Our target is a helix-turn-helix domain-containing protein from Fusobacterium, or possibly one domain of it. The site is mostly helical, with a long hydrophobic stretch edged by lysines and an arginine, and a neighbouring patch of aromatic and aliphatic side chains.

Here is the target: MIFGKVLKEIRTKKGDSLRKLGEKTGVVFTYIDKIEKGEKPINSEILSKLIKEYPLNKKELVEAYTKEMVPDFVVEEIKKDEKADDFISLVKVSDNLEELYNMLFKGLELTEQKEILNTIVERLEVLSYKKGQLEENKDKIEKIKETLKKLN

And here is our starting minibinder, with three helices: GNRKKIITILELMLEILENFPDDLNDEEIFLILFFLRKMLDKNPPELFFDDDDDDEVRKLKKKIDEIVERIIKKRKS

Predicted starting complex, target first:
Amino acid sequence: MIFGKVLKEIRTKKGDSLRKLGEKTGVVFTYIDKIEKGEKPINSEILSKLIKEYPLNKKELVEAYTKEMVPDFVVEEIKKDEKADDFISLVKVSDNLEELYNMLFKGLELTEQKEILNTIVERLEVLSYKKGQLEENKDKIEKIKETLKKLN
Amino acid sequence: GNRKKIITILELMLEILENFPDDLNDEEIFLILFFLRKMLDKNPPELFFDDDDDDEVRKLKKKIDEIVERIIKKRKS
């Protein structure tokens, strides 16, 4: 696991034991050990606590978290493709989706969740048009939009 | 409250995504599925506090993975 190796390197360079980092962050030190060994996944709550403790390493931690967020079966498929940058092409083609991806790092508030979901439904509407399925999906798209407005 | 509404939204989005005709260049569909999966993985305060306790979240994650597997399998043929 990429994140676990990055975390261990940062922790060791700072001279923190697992127990000391656990004390500083409020995360059980055995869980930190499992994250470092790749036995447990990193999540946004723990990432936020680690960044708070290691603010000078924020970029490294966020980059490692980002690389780990792509599902393994997508990563393996990309690696098998001769056009290894196909995933990067997807991100570049979807200008608004890159902004949504970055927002996933901050721990989402309701307003941010609504913005992401609104962007996605707009993209689904465009895709429905392009694929000749707009009439078929129209009621679902409208229901999504109505339900989004009801989020408090 | 909001959790039920968000689950309904995600279910409808996945129904739309699942029923799109297969296309050789469905990269935007992959990206949408990636973001939806990562949204579910973040345990946002309005949706979830525990990974293992919610059958609705597990169902949504499983559905996303199923759709991605079908698209990947299609690309290999």
């Amino acid at each position: 696991m990429i994140f676990g190796k990055v975390l261990k390197e940062i922790r060791t360079k700072k001279g923190d034991s697992l127990r000391k980092l656990g004390e500083k962050t409020g995360v059980v030190f055995t869980y930190i050990d499992k994250i470092e060994k790749g036995e447990k996944p990193i999540n946004s709550e723990i990432l936020s606590k680690l960044i708070k403790e290691y603010p000078l390493n924020k970029k490294e931690l966020v980059e490692a978290y980002t690389k780990e967020m792509v599902p393994d079966f997508v990563v393996e498929e990309i690696k098998k493709d001769e056009k290894a940058d196909d995933f990067i092409s997807l991100v570049k083609v979807s200008d608004n989706l890159e902004e949504l991806y970055n927002m996933l790092f901050k721990g989402l508030e309701l307003t941010e969740q609504k913005e992401i979901l609104n962007t996605i439904v707009e993209r689904l509407e465009v895709l429905s048009y392009k694929k000749g399925q707009l009439e078929e999906n129209k009621d679902k798209i409208e229901k999504i939009k109505e339900t989004l407005k009801k989020l408090n | 409250g909001n959790r039920k509404k968000i689950i309904t939204i995600l279910e409808l989005m996945l129904e739309i995504l699942e029923n799109f005709p297969d296309d050789l260049n469905d990269e935007e569909i992959f990206l949408i599925l990636f973001f939806l999966r990562k949204m579910l993985d973040k345990n946002p305060p309005e949706l979830f506090f525990d990974d293992d306790d919610d059958d609705e979240v597990r169902k949504l994650k499983k559905k996303i993975d199923e759709i991605v597997e079908r698209i990947i399998k299609k690309r290999k043929s």

Nothing here is measured in a lab; every structure and every outcome is computed.

We begin with the mutant L12K/I16F/I32M/D65Q. Binder L12 and I16 lie in helix 1, against target I144 and L124 respectively, while I32 skims the site and D65 touches target F73. The combination seems to diminish predicted affinity sharply. No reliable pose emerges. Perhaps the hydrophobic surface rejects a charge at 12 or a ring at 16, but we cannot separate the edits.

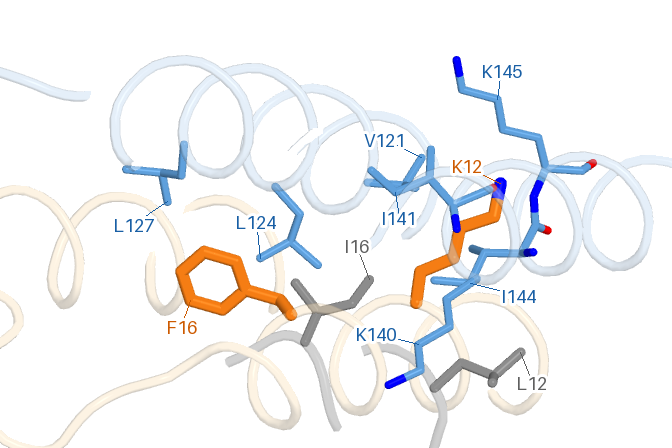
I16F and L12K overlaid on the earlier pose near target L124 and I144, with old side chains gray, new ones orange and target residues blue. Only one of the repeated predictions is pictured each time, with dashes for its possible hydrogen bonds; the text follows the consensus of the predictions, so the two can differ.

Next comes I9F/D23K. Binder I9 nestles among target L117, I144, T147 and L148, and D23, in a loop, forms a salt bridge with target K131. These edits in the binder: likely a far poorer binder than the best design so far, by prediction. The model cannot place it with confidence. Phenylalanine may crowd the pocket, and lysine would face a like charge.

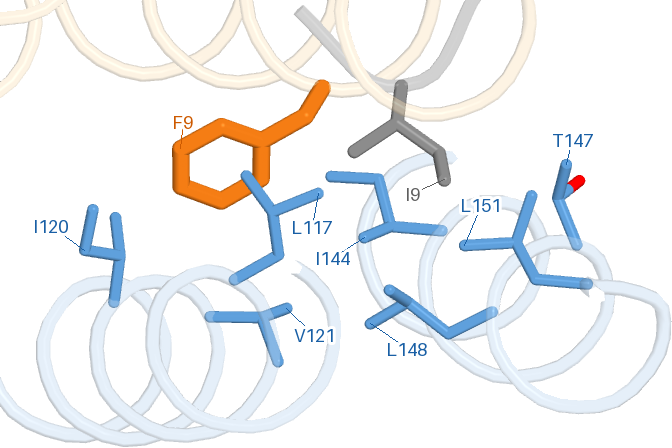
I9F overlaid on the earlier pose, among target L117, I144 and L148.

Now consider N2H/I16M/L31F/I72V. Binder N2 touches target L151 and N152, I16 meets L124, N137 and K140, L31 in helix 2 meets V91 and L97, and I72 rests on target E77. Introduce these and what you get is no real shift in predicted binding. In an adjusted pose, H2 adds target L110 and M16 adds I141, but F31 makes little contact and binder E15 loses its salt bridge to K140. Gains and losses may cancel.

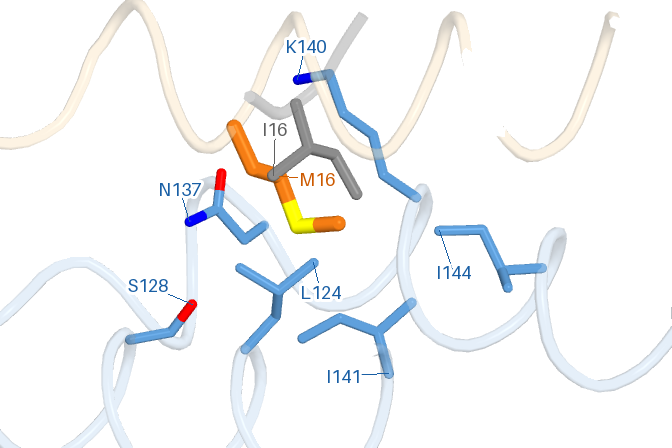
I16M beside target L124, N137, K140 and I141.

N2M/I72M changes the same two outlying binder residues, one by target L151 and N152, the other on target E77. This variant's modelled engagement with the target likely remains steady. M2 keeps both neighbours without the hydrogen bond to N152, and M72 only brushes target L90. Both positions look tolerant, and we keep the starting design.

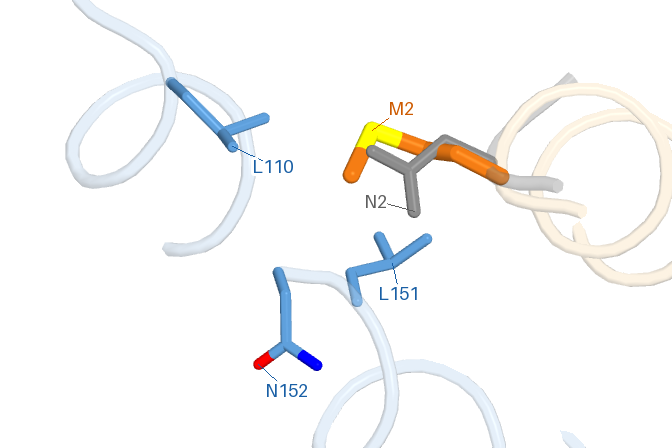
N2M near target L151 and N152, with the old binder overlaid on the new pose.

Take K5Y/I9V, both in helix 1. Binder K5 lies along target T147, K150 and L151, hydrogen bonding to the K150 backbone, and I9 occupies the pocket by L117 and I144. Were the binder to take on this pair, the predicted result would be an improvement in binding. Y5 keeps those neighbours without the hydrogen bond, and V9 holds I144, T147 and L148 as the pose shifts. Plausibly the ring offers a broader packing surface while valine lets the helix settle. We carry both forward.

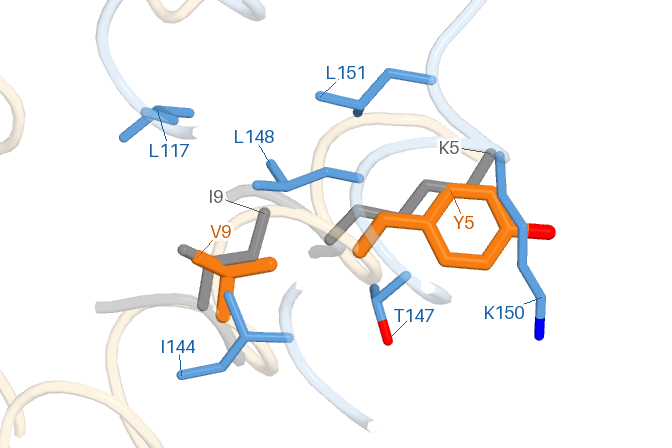
K5Y and I9V against target I144, T147, L148, K150 and L151.

In L36V/E46V, binder L36 in helix 2 only grazes target I120, and E46, in the following loop, grazes L110 and Q113. The pair seems to diminish predicted affinity greatly. The binder adopts another pose, where neither valine holds a contact. Such light original contacts do not explain so large a drop.

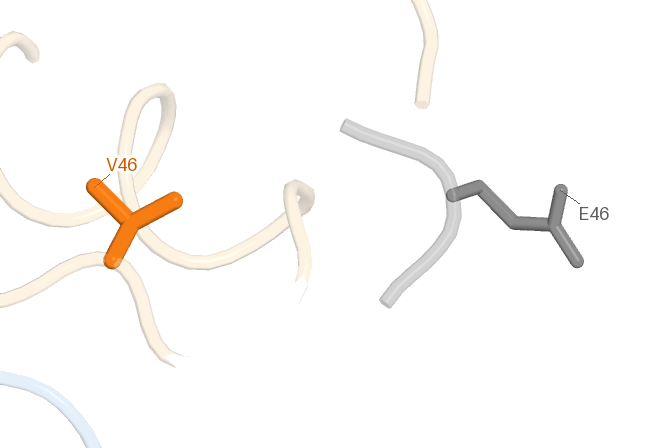
E46V, with the old binder overlaid on the new pose and no target residue near enough to draw.

We turn to F34W/N43Q/V68Y/I72A. Binder F34 rests on target L97, N43 brushes F105, and V68 and I72 in helix 3 now have no lasting contact. This set in the binder: likely a better binder than the best design so far, the model predicts. W34 meets target P71, while Y68 lies against target F73 and E77, hydrogen bonding to E77 and the F73 backbone. Q43 and A72 touch little. The pose shifts too, bringing binder L31 onto target V74 and E46 onto L110. The aromatics may anchor this patch, though neither is tested alone. All four edits stay.

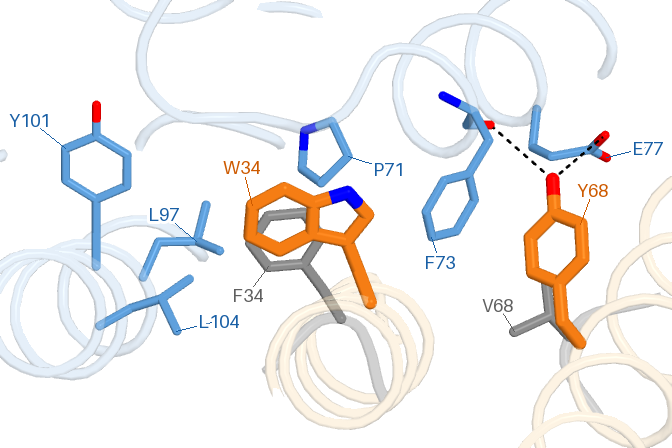
F34W and V68Y near target P71, F73 and E77.

Our next mutant is Y5S/L17Q/P21K/L36M. Binder Y5 covers target T147, K150 and L151, L17 touches L124, P21 meets K131 and Q133, and L36 meets I120. Introduce these and what you get is a steep decline in predicted binding. In a different pose, S5 makes only glancing contact, Q17 and K21 nothing steady, and M36 moves to target I116. Stripping nonpolar surface from helix 1 and its loop is a plausible cause.

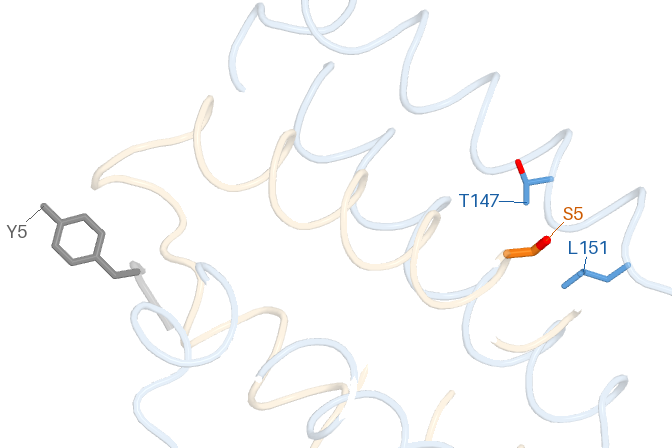
Y5S near target T147 and L151, with the old binder overlaid on the new pose.

Then we have I6N/E28R/L31R/E46L. Binder I6 touches target L151, E28 forms a salt bridge with R123, L31 sits on target V74 and L97, and E46 hydrogen bonds to Q113. This variant's modelled engagement with the target likely fades dramatically. No dependable pose remains. Arginine at 28 would repel R123, and two hydrophobic contacts turn polar, so there are several suspects.

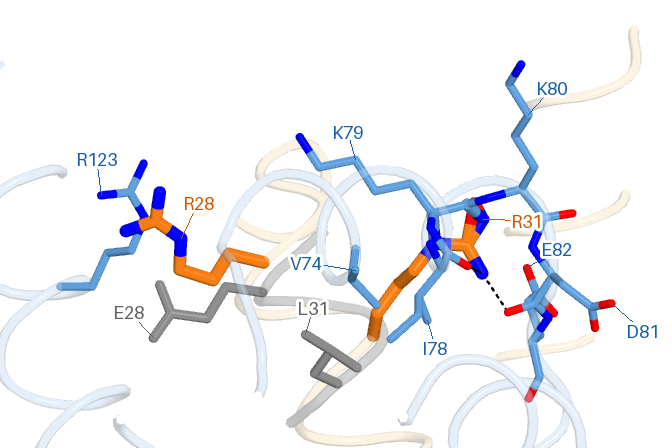
L31R and E28R, with target V74, I78 and R123.

Consider I6V/P45S. Binder I6 leans on target L151, and the loop residue P45 skims L108 and Q113. Were the binder to take on these edits, the predicted result would be a large loss of binding. The model finds no convincing placement. The contacts hardly explain this; perhaps I6 needs its full length, or proline shapes the loop.

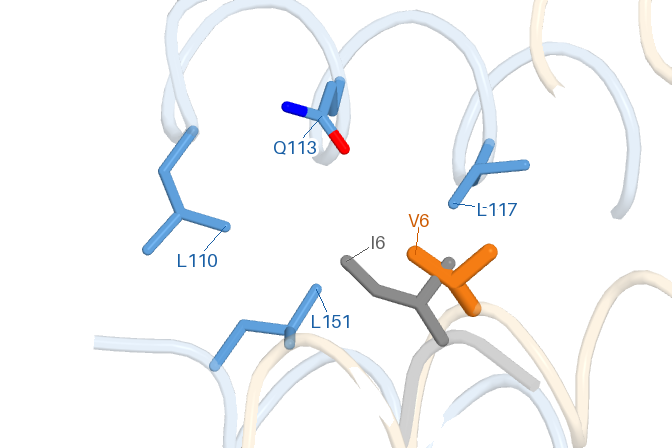
I6V overlaid on the earlier pose, near target L117 and L151.

In N19H/N25A/L31W/E46P, binder N19 brushes target Q133 and K140, N25 has no regular partner, L31 meets target V74 and L97, and E46 holds L110 and Q113. Together they seem to diminish predicted affinity severely. The binder sits differently, with H19 on K140, W31 on target V74 and E77, and A25 and P46 free of steady contacts. Tryptophan may be too bulky here, and proline cannot replace glutamate's hydrogen bond.

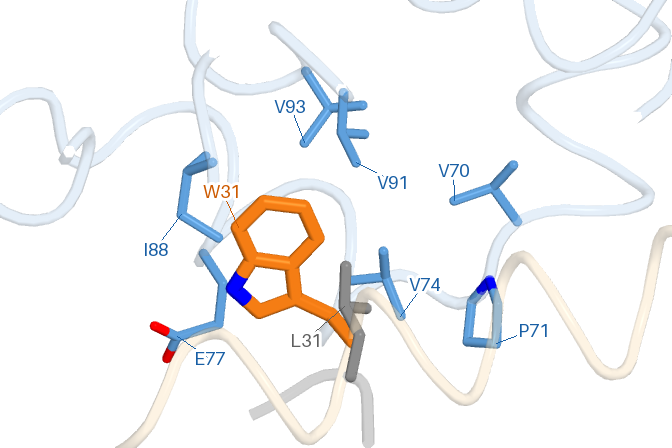
L31W near target P71, V74 and E77.

Now take L12M/L17E/A72T/K76M. Binder L12 lies on target K140, K143 and I144, L17 on L124, A72 skims target E77, and K76 sits near the like charge of K80. These edits in the binder: likely a much poorer binder than the best design so far, by prediction. M12 loses K140, T72 and M76 hold nothing, and binder L31, F35 and M39 each lose a contact as the pose shifts. E17 still meets L124, and a charge against that leucine may outweigh any relief from removing K76.

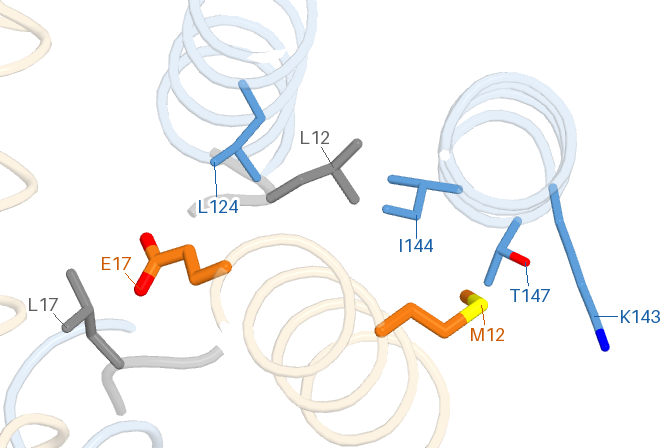
L12M and L17E near target L124, K143 and I144, with the old binder overlaid on the new pose.

Next is D26L/E28Y/E46T/R75I. Binder D26 grazes target K131, E28 pairs with R123 and touches L127, E46 bonds to Q113, and R75 has no steady partner. Introduce these and what you get is a large decline in predicted binding. Y28 turns up against target V70, T46 only skims Q113, and L26 and I75 hold nothing. Losing both the salt bridge and the hydrogen bond could account for it.

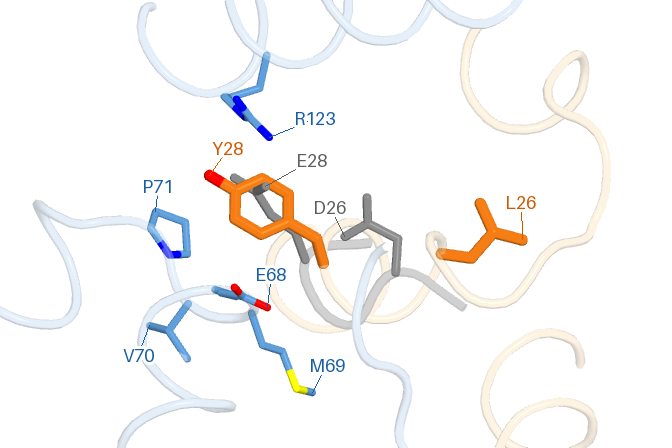
E28Y and D26L, with target V70, P71 and R123 and the old binder overlaid on the new pose.

With I6P/M39A we change binder I6, on target L151, and M39, on target L117. This variant's modelled engagement with the target likely fades sharply. There is no trustworthy pose. Proline probably disturbs helix 1, and alanine would be too short to cover L117.

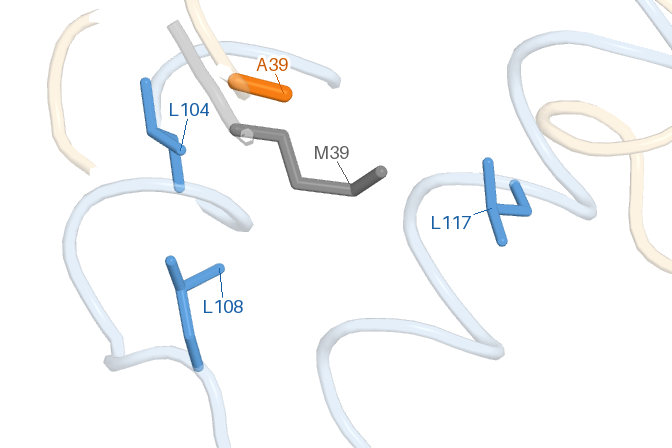
M39A overlaid on the earlier pose, near target L104, L108 and L117.

Look at L31Q/E46A. Binder L31 rests against target V74 and L97, and E46 against L110 and Q113. Were the binder to take on this pair, the predicted result would be a major loss of binding. Neither new residue keeps a stable contact, and binder L36 leaves I120. A polar amide presumably suits that greasy patch poorly, and alanine has no side-chain hydrogen bond to offer Q113.

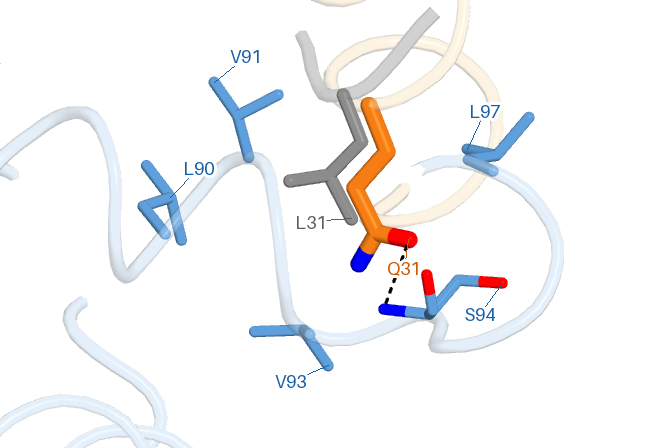
L31Q near target V91 and L97, with the old binder overlaid on the new pose.

In M13I/N25Q/E46L/Y68F, binder M13 reaches target L117, I120, V121, L124 and I144, N25 is unpartnered, E46 bonds to Q113, and Y68 bonds to target F73 and E77. The set seems to diminish predicted affinity. I13 keeps only L124, Q25 stays unpartnered, L46 makes light contact, and F68 slides to target V74 without hydrogen bonds. Methionine's flexible reach and tyrosine's hydroxyl may both be missed.

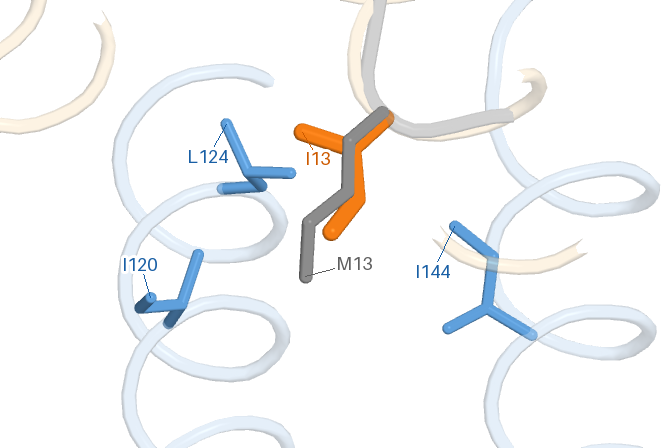
M13I near target I120, L124 and I144, with the old binder overlaid on the new pose.

We come to L31S/F35K, in helix 2. Binder L31 touches target V74 and L97, and F35 sits among L97, L100 and Y101. This pair in the binder: likely a far poorer binder than the best design so far, the model predicts. It has no credible pose, probably because a small polar residue and a charged one now face a hydrophobic patch.

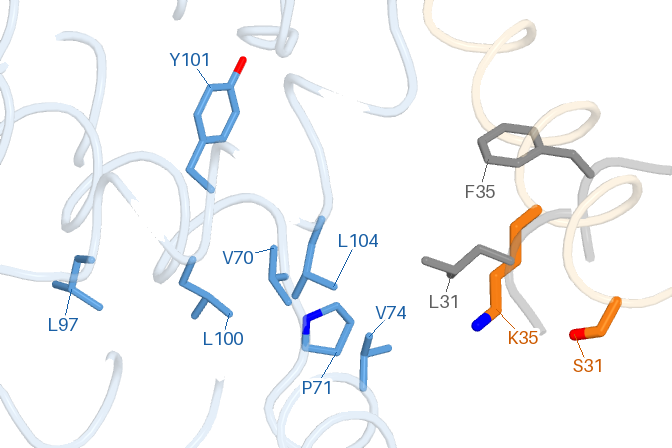
L31S and F35K near target V74, L97, L100 and Y101.

Overall, the best design carries K5Y/I9V/F34W/N43Q/V68Y/I72A, and it is predicted to bind better than the start, with a confidently modelled interface.

Here is its sequence: GNRKYIITVLELMLEILENFPDDLNDEEIFLILWFLRKMLDKQPPELFFDDDDDDEVRKLKKKIDEIYERIAKKRKS

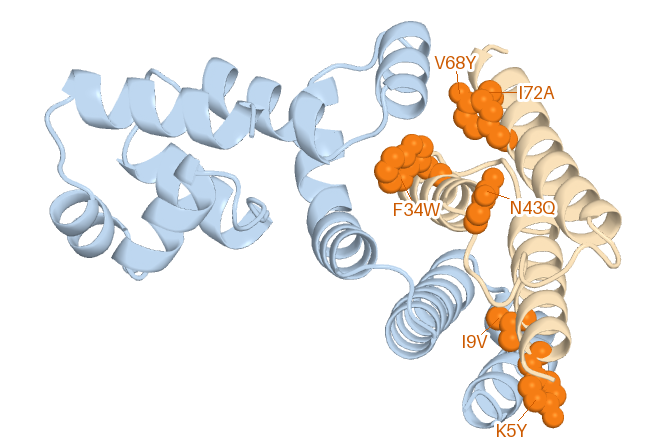
The final complex, target pale blue and binder pale orange, with side chains that differ from the start as orange spheres.

So what does this target want? Our edits come in groups, so single positions remain inferences. The predictions favor a hydrophobic face on binder helix 1, running from target L151 to L124: tyrosine at 5, isoleucine at 6, compact valine at 9, far-reaching methionine at 13, and nonpolar residues at 12, 16 and 17, continued by F20 and P21. On helix 2 they favor L31, F35, L36 and M39 over the target's hydrophobic side chains, with W34 on target P71. Binder Y68 supplies both a ring and a hydroxyl for target F73 and E77. At the edges, they favor glutamate at 28 for target R123 and at 46 for Q113, while binder positions 2 and 72 look forgiving.

What the predictions discourage is charged or polar residues on those hydrophobic faces, a large ring at 9, tryptophan at 31, proline within helix 1, and trading away the side chains that make the salt bridge and hydrogen bonds at the rim.